The target is thymidylate kinase from the Patescibacteria group.

Target sequence: MKNPYRGKFIVIEGIDGAGGETQSTLLFNFFKKEKISVERLTYPDYKEPIGRLIHEFLHKKYEFSPSTQFLLYLTDFLKDKEKIKKWLKEGKIVISDRYFTSTLAYQCLRGFSPEKALKIAKLLELPRPDLIIYLKVSPEISMKRKYKEKRNLDRNEKDKKFLGQLVKLYKETLIKNSVFGKWVIIDGEKPIPIVFEEIKKNL

Starting nanobody, numbered sequentially along the chain: QVQLQESGGGLVQPGGSLRLSCAASGDLSDLISVGWYRQSPGKQRELVATIFRRGLAVHVYSVKGRFTISRENAKNAWYLQMNSLKPEDTGVYYCHAEFLGGLRSWGQGTQVTVSS

The two are predicted to dock like this:
């Protein structure tokens, strides 16, 4: 269901290490400094109970079926559904670092049906983004960036084969078919200020 | 080289309306956004509204609901519809364009005066 409100919902996507946290923060700060009404979300929401359980799964403390993984991530988004709708109705810009679009990539690659995922999101009226910005990086750059940032990488960040399959799924399925919204591709391997300029060019 | 020309300023009573126009000439192929700034007496120039190349329009919260930015690509023009004007809206209004690489173009400014 397309966003019927005056506000705009922008999602920043990419594989691990693509620069989503940096770019979503820059975009948020840009609007905030200019006195534009803006809100920022980050998923998984590691500060909250559902996000903490997702964190434990990513670091192999727990093993979950594809359906359980999907429901955990979905619940993490759904907890914010009414807040997002309120902000969009108020005419705010809402910026999310990842969203259901990550679940369509990561969890569906791990075995959850994309068709079921989309049907459930529709039934639960999950807010759809107006724009999805995909920050394109290679699996090699992803892994190099993550090893420089932290020493305790999660199950996805360590797996070059999985990251390669993920890049193909984003490109050949989600982006090519405009799944769940309008996508734009931006070269995430460029310097941070250049990537930010390209984001603004696509708004 | 991009040149910007404003029009539409003037004197208006509180509660009235004005429509500012900006006409651009030159090469717009690297455009990121266009918009309007204003400078009130004794204050710094501040953003009023911006419309990005792909159509995202944003307004500062002090004018939200009263002002509307729009763009007419075929004419290389953009507009600021200003309704429910208040004395606080008095100032010089500048049209503005931002380009890739941080380049900016400004108009000469047009006076808007809302008499109380």
């Amino acid at each position: 269901m397309k966003n019927p409100y005056r506000g705009k919902f922008i999602v920043i996507e990419g594989i691990d290490g693509a620069g989503g946290e940096t770019q979503s923060t820059l975009l948020f700060n840009f609007f905030k400094k200019e006195k534009i009404s803006v809100e920022r979300l980050t998923y998984p929401d590691y500060k909250e109970p559902i996000g903490r359980l997702i964190h434990e799964f990513l670091h192999k403390k727990y093993e979950f079926s594809p359906s359980t993984q999907f429901l955990l991530y979905l619940t993490d988004f759904l907890k914010d559904k009414e807040k997002i709708k309120k902000w969009l109705k108020e005419g705010k810009i809402v910026i999310s670092d990842r969203y259901f679009t990550s679940t369509l990539a990561y969890q569906c690659l791990r075995g959850f049906s994309p068709e079921k995922a989309l049907k459930i999101a529709k039934l639960l009226e999950l807010p759809r983004p107006d724009l999805i910005i995909y920050l394109k990086v290679s699996p090699e750059i992803s892994m190099k960036r993550k090893y420089k940032e932290k020493r305790n990488l999660d199950r996805n960040e360590k797996d070059k084969k999985f990251l390669g399959q993920l890049v193909k799924l984003y490109k050949e399925t989600l982006i090519k078919n405009s799944v769940f919204g309008k996508w734009v591709i931006i070269d995430g391997e460029k310097p941070i200020p250049i990537v930010f300029e390209e984001i603004k060019k696509n708004l | 080289q991009v040149q910007l020309q404003e029009s539409g300023g003037g004197l208006v009573q509180p509660g009235g309306s004005l429509r500012l126009s900006c006409a651009a000439s030159g090469d717009l192929s690297d455009l990121i956004s266009v918009g309007w700034y204003r400078q009130s007496p004794g204050k710094q120039r501040e953003l009023v509204a911006t419309i990005f190349r792909r159509g995202l329009a944003v307004h500062v919260y002090s004018v939200k609901g009263r002002f509307t930015i729009s763009r007419e690509n075929a004419k290389n023009a953009w507009y600021l519809q200003m309704n429910s004007l208040k004395p606080e809206d008095t100032g010089v209004y500048y049209c503005h364009a931002e380009f890739l690489g941080g380049l900016r173009s400004w108009g000469q400014g047009t006076q808007v005066t809302v008499s109380s």

Every structure and binding effect described here is computed rather than measured.

Is the Arg53Tyr/Glu98Gly candidate a predicted gain, loss or neutral change against the parent, the best design so far?

Result: A loss. In CDR2, Arg53 rests against the target's Lys201 despite their like charges, whereas tyrosine only grazes it. In CDR3, glycine gives up Glu98's salt bridge to the target's Lys200. The pose also shifts, and either replacement could be responsible.

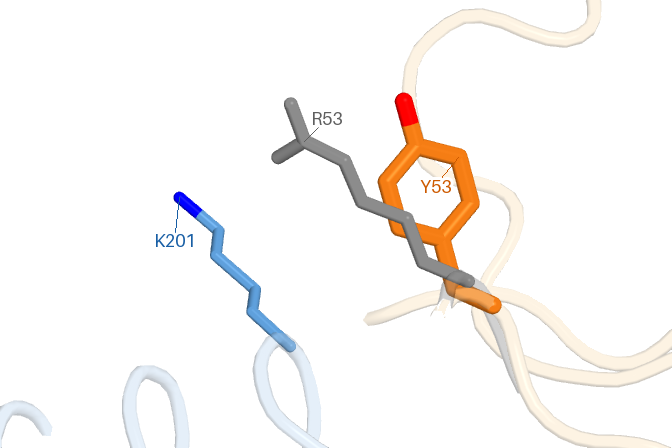
Arg53Tyr beside the target's Lys201, with the old side chain gray, the new one orange and target residues blue. Only one of the repeated predictions is pictured each time, with dashes for its possible hydrogen bonds; the text follows the consensus of the predictions, so the two can differ.

In the model, does Arg53Lys/Val58Phe tighten or loosen the complex?

Result: It loosens it greatly, leaving no reliable pose. In the parent, Val58 of CDR2 nestles among the target's Phe31, Ile36 and Ile93. A phenyl ring may be too bulky there, though lysine's part cannot be separated.

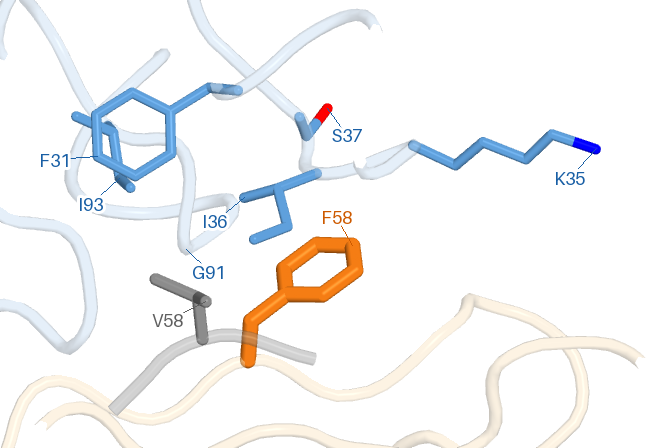
Val58Phe with the target's Phe31, Ile36 and Ile93.

Is Ile32Asp/His59Tyr predicted to hold the target more tightly?

Result: Seemingly not; its grip loosens. Ile32 of CDR1 lies against the target's Lys200 and Lys201, while aspartate hardly reaches Lys201. Position 59 stays marginal, and Glu98's salt bridge disappears. These lysines may offer their hydrocarbon stems more readily than their charges to position 32.

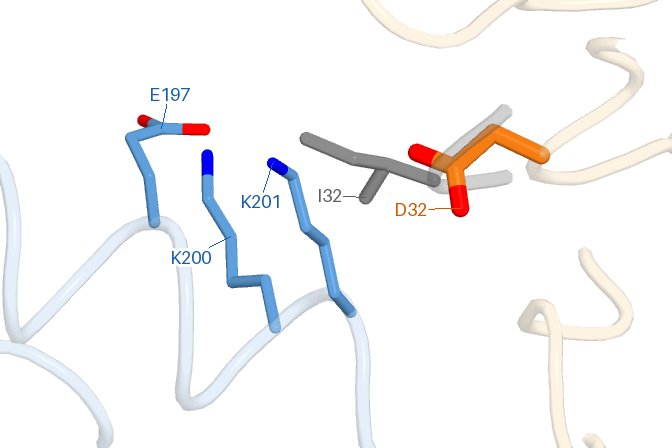
Ile32Asp with the target's Glu197, Lys200 and Lys201.

Does Phe52Trp/Leu56Val give better predicted affinity than the parent has?

Result: No, far poorer, with no trustworthy pose. In the parent's CDR2, Phe52 contacts the target's Phe30, Phe31, Lys200 and Leu203, and Leu56 contacts its Lys8 and Leu203. Both replacements remain hydrophobic, which suggests that shape matters too.

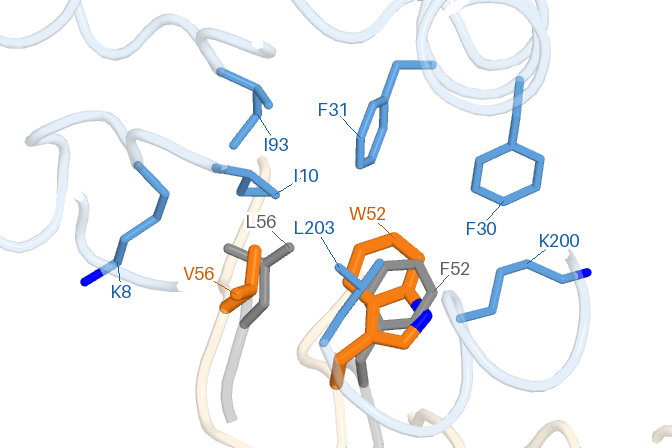
Phe52Trp/Leu56Val with the target's Lys8, Phe30, Phe31 and Leu203.

How does Arg54Asn/Gly102Ser compare with the parent in the model?

Result: It probably underperforms. Asn54 in CDR2 keeps contact with the target's Asn202 and trades side-chain packing on Leu203 for a backbone hydrogen bond. Ser102 in CDR3 adds hydrogen bonds to the target's Glu197. These contacts do not explain the decline.

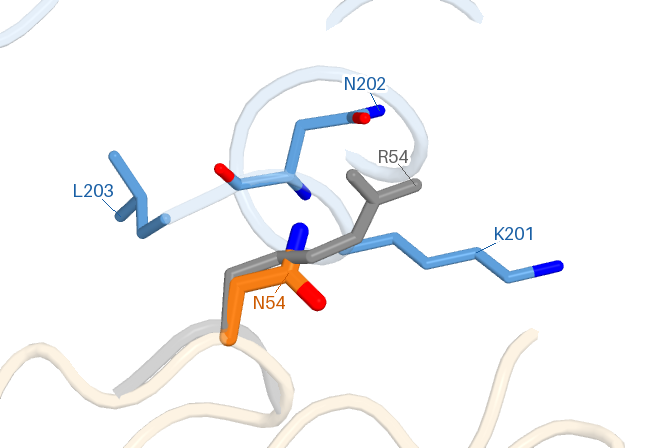
Arg54Asn with the target's Lys201, Asn202 and Leu203.

Can Val34Met/Leu100Met be regarded as beneficial for predicted engagement of the target?

Result: Yes, and this candidate becomes the parent. Leu100 in CDR3 only skims the target's Glu197 and Glu198, whereas flexible methionine settles against both and against Lys201. The binder's Asp30 gains a salt bridge to Lys201, and its Ile32 reaches Glu197. Position 34 in CDR1 makes no lasting target contact either way, so Met100 is the likelier contributor, though neither replacement is tested alone.

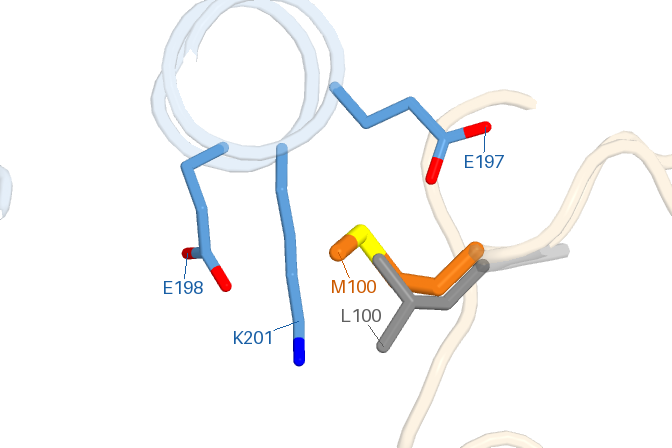
Leu100Met with the target's Glu197, Glu198 and Lys201.

Does Ile32Leu/Phe52Ile count as a gain, a loss or neutral for predicted binding?

Result: A large loss, without a dependable pose. Isoleucine at 52 lacks the flat ring that meets the target's Phe30 and Phe31, and leucine moves the branch point of the side chain facing its Glu197, Lys200 and Lys201. Either could spoil the fit.

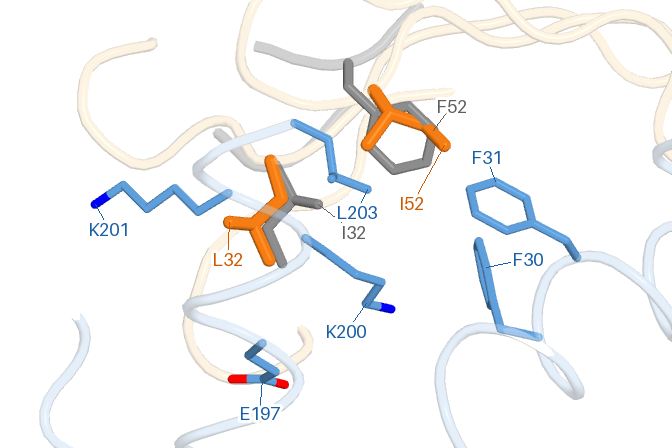
Ile32Leu/Phe52Ile overlaid on the parent's pose, with the target's Phe30, Phe31, Lys200 and Lys201.

Does Ser29Phe/Phe52Glu make the modelled complex tighter or looser?

Result: Much looser, and no convincing pose emerges. Ser29 in the parent's CDR1 hydrogen-bonds through its backbone to the target's Lys201. Phenylalanine adds bulk there, while Glu52 would bring a charge into a largely hydrophobic patch, probably at a high cost in lost hydration.

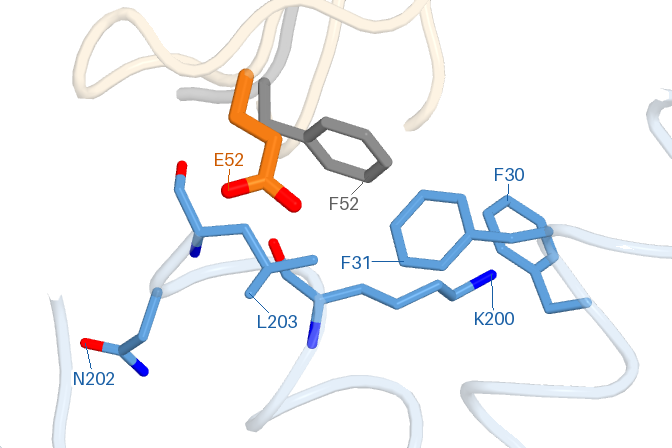
Phe52Glu overlaid on the parent's pose, with the target's Phe30, Phe31 and Leu203.

Is Leu31Gln/Ile32Gln expected to grip the target more firmly?

Result: Seemingly not; its grip is far weaker. Position 31 loses its faint touch on the target's Lys201. Gln32 hydrogen-bonds to the target's Glu197 but abandons isoleucine's packing, and the binder's Asp30 loses its salt bridge. A polar bond appears a poor substitute for nonpolar contact here.

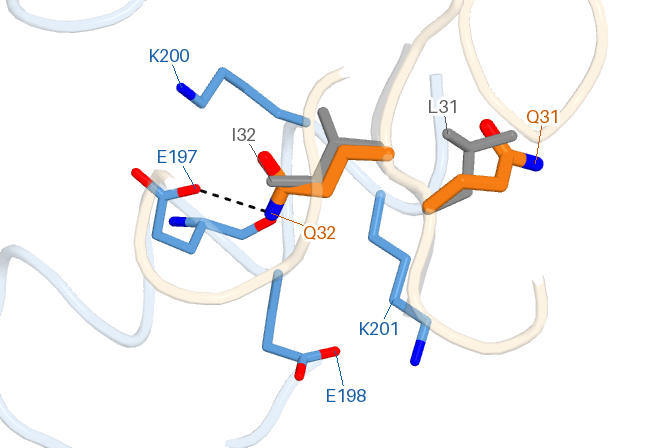
Leu31Gln/Ile32Gln with the target's Glu197, Lys200 and Lys201.

Does Arg54Gln/Leu56Gly improve on the parent's computed affinity?

Result: No, it is much poorer, and the pose is uncertain. The parent's Arg54 lies along the target's Asn202 and Leu203. Glycine at 56 removes the side chain that covers the target's Lys8 and Leu203, a plausible cause, although glutamine may contribute.

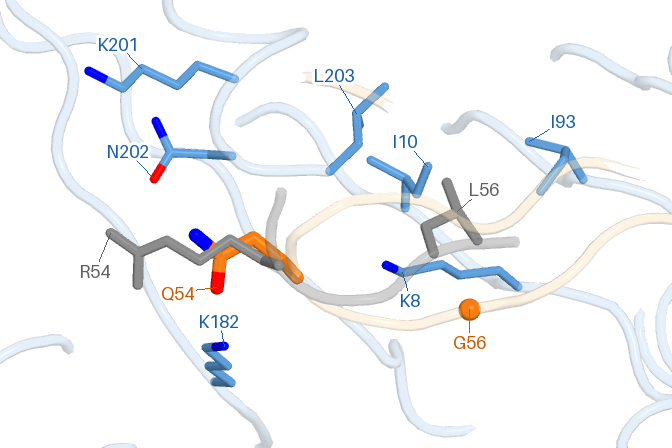
Arg54Gln/Leu56Gly with the target's Lys8, Asn202 and Leu203.

How does Ile32Leu/Met100Gln fare against the parent in the prediction?

Result: It probably falls far short. Gln100 hydrogen-bonds to the target's Lys201, but both new side chains now pack only against that lysine, giving up Glu197, Glu198 and Lys200 between them. Narrower coverage of this target helix may explain the drop.

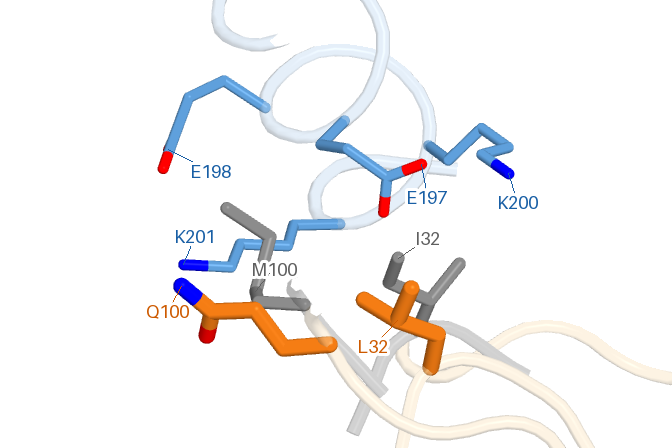
Ile32Leu/Met100Gln with the target's Glu197, Glu198, Lys200 and Lys201.

Is Val58Leu/His59Asn beneficial for modelled binding?

Result: No, it is detrimental. Leu58 keeps valine's hydrophobic partners, but Asn59 loses the contact that histidine makes with the target's Tyr5 in this parent. The framework's Lys64, Phe67 and Thr68 also let go of Tyr5, suggesting that histidine helps hold this edge together.

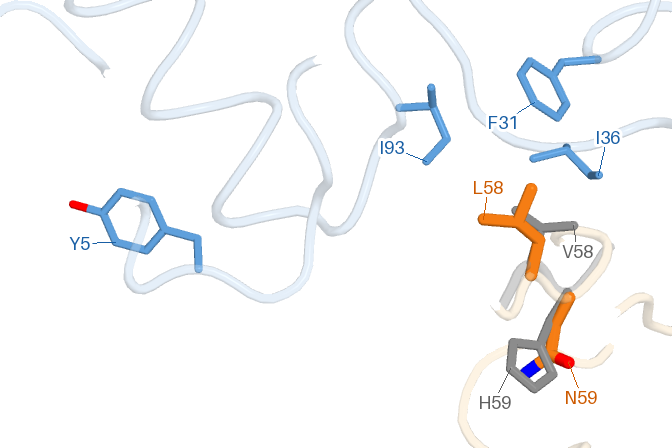
Val58Leu/His59Asn with the target's Tyr5, Phe31, Ile36 and Ile93.

Is Ile32Lys/Met100Tyr a gain, a loss or neutral in computed binding?

Result: A large loss. Lys32 exchanges isoleucine's packing for a positive charge near the target's Lys200, which probably repels it. Rigid Tyr100 reaches only Lys201 of methionine's target partners, and the binder's Asp30 loses its salt bridge.

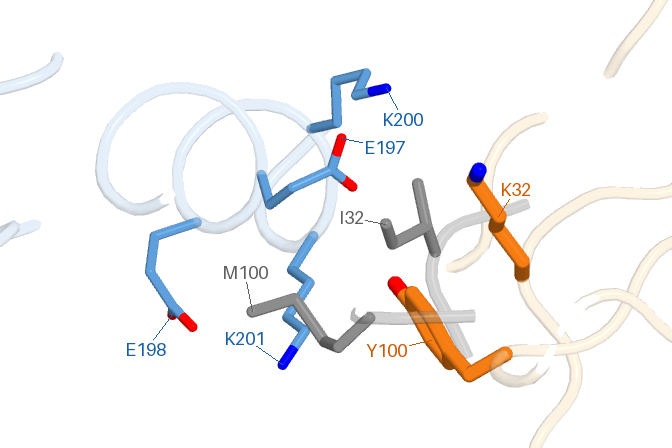
Ile32Lys/Met100Tyr with the target's Glu197, Glu198, Lys200 and Lys201.

According to the model, does Ile32Leu/Gly55Pro strengthen or weaken the complex?

Result: It weakens it greatly. Leu32 again retains only the target's Lys201, and the binder's Met100 slips off Glu197. Pro55, like glycine, just brushes the target's Leu203, but may constrain the CDR2 backbone. Every candidate containing Leu32 fares badly, which hints that isoleucine's shape matters.

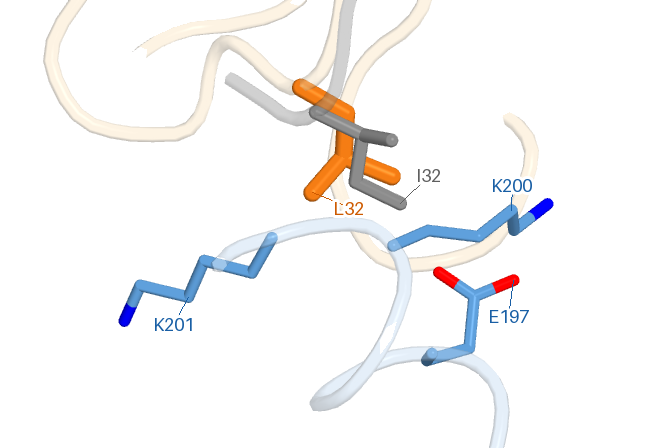
Ile32Leu with the target's Glu197, Lys200 and Lys201.

Does Arg53Ser/Arg54Gly hold on more tightly in the prediction?

Result: Seemingly yes, and it becomes the parent. Ser53 preserves contact with the target's Lys201. Gly54 gives up arginine's contacts with Asn202 and Leu203 and bonds backbone to backbone with Lys201, while the binder's Leu56 reaches the target's Ile93. Small residues may let the loop settle closer. Shedding positive charge could help too, but earlier candidates that remove either arginine do worse, so charge alone is a doubtful explanation.

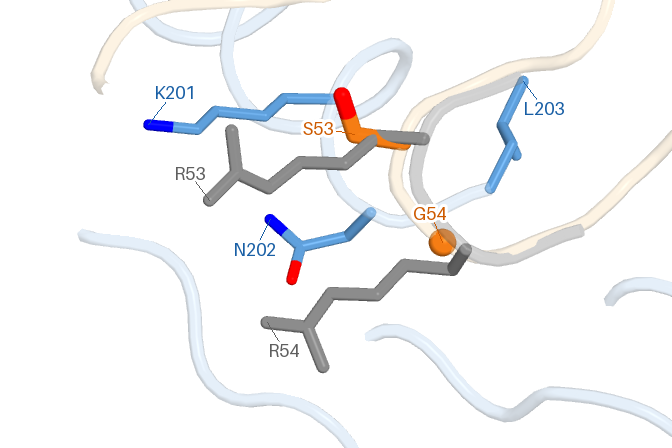
Arg53Ser/Arg54Gly with the target's Lys201, Asn202 and Leu203.

Does Phe52Lys/Leu56Val have better expected affinity than the parent?

Result: No, far poorer, with no credible pose. Lysine would place a charge by the target's Phe30 and Phe31 and near its Lys200. Shorter valine may not span the target's Lys8, Ile93 and Leu203 as Leu56 does.

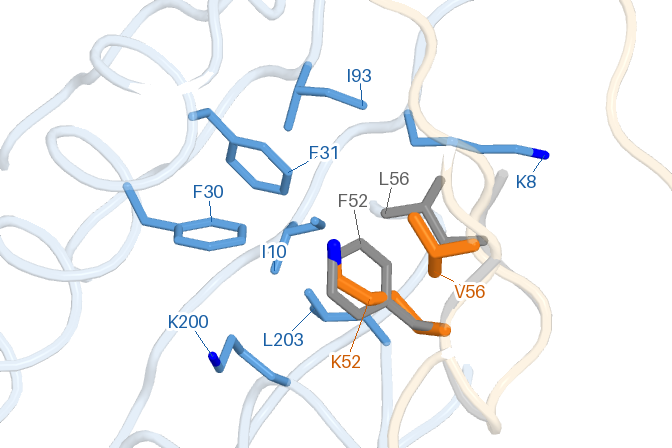
Phe52Lys/Leu56Val overlaid on the parent's pose, with the target's Phe30, Phe31, Ile93 and Leu203.

The best design overall carries Val34Met/Arg53Ser/Arg54Gly/Leu100Met. It is predicted to bind far better than the starting nanobody, with a confidently modelled interface.

Final sequence: QVQLQESGGGLVQPGGSLRLSCAASGDLSDLISMGWYRQSPGKQRELVATIFSGGLAVHVYSVKGRFTISRENAKNAWYLQMNSLKPEDTGVYYCHAEFMGGLRSWGQGTQVTVSS

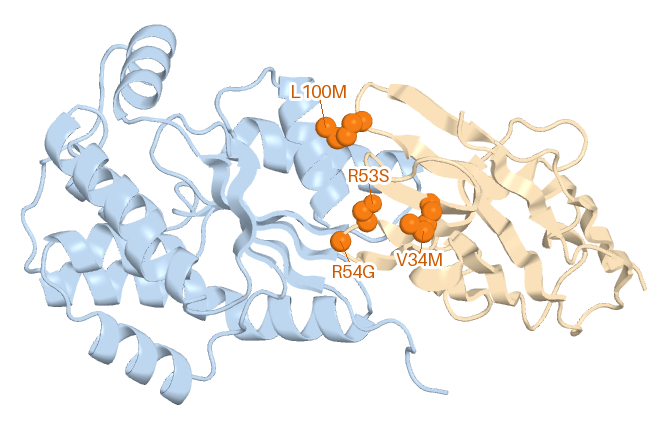
The final complex, with the target pale blue, the binder pale orange and the side chains that differ from the start as orange spheres.

What does this target want from a binder?

The predictions favor closely fitted hydrophobic side chains in CDR2: Phe52 against the target's Phe30 and Phe31, Leu56 against its Lys8, Ile93 and Leu203, and Val58 among its Phe31, Ile36 and Ile93. Between these, small residues at 53 to 55 suit backbone pairing with the target's Lys201 and Leu203.

Along the target's charged helix from Glu197 to Lys201, they favor nonpolar packing by Ile32 and Met100, with Glu98 forming a salt bridge to Lys200. At the edges, His59 and nearby framework residues hold the target's Tyr5, and Val60 and Tyr61 meet its Lys35.

The predictions argue against charged or polar residues at binder positions 32 and 52, reshaping either side chain, shortening Leu56, enlarging Val58, or trading packing for extra hydrogen bonds. Because all replacements come in pairs, these preferences for individual positions remain inferences.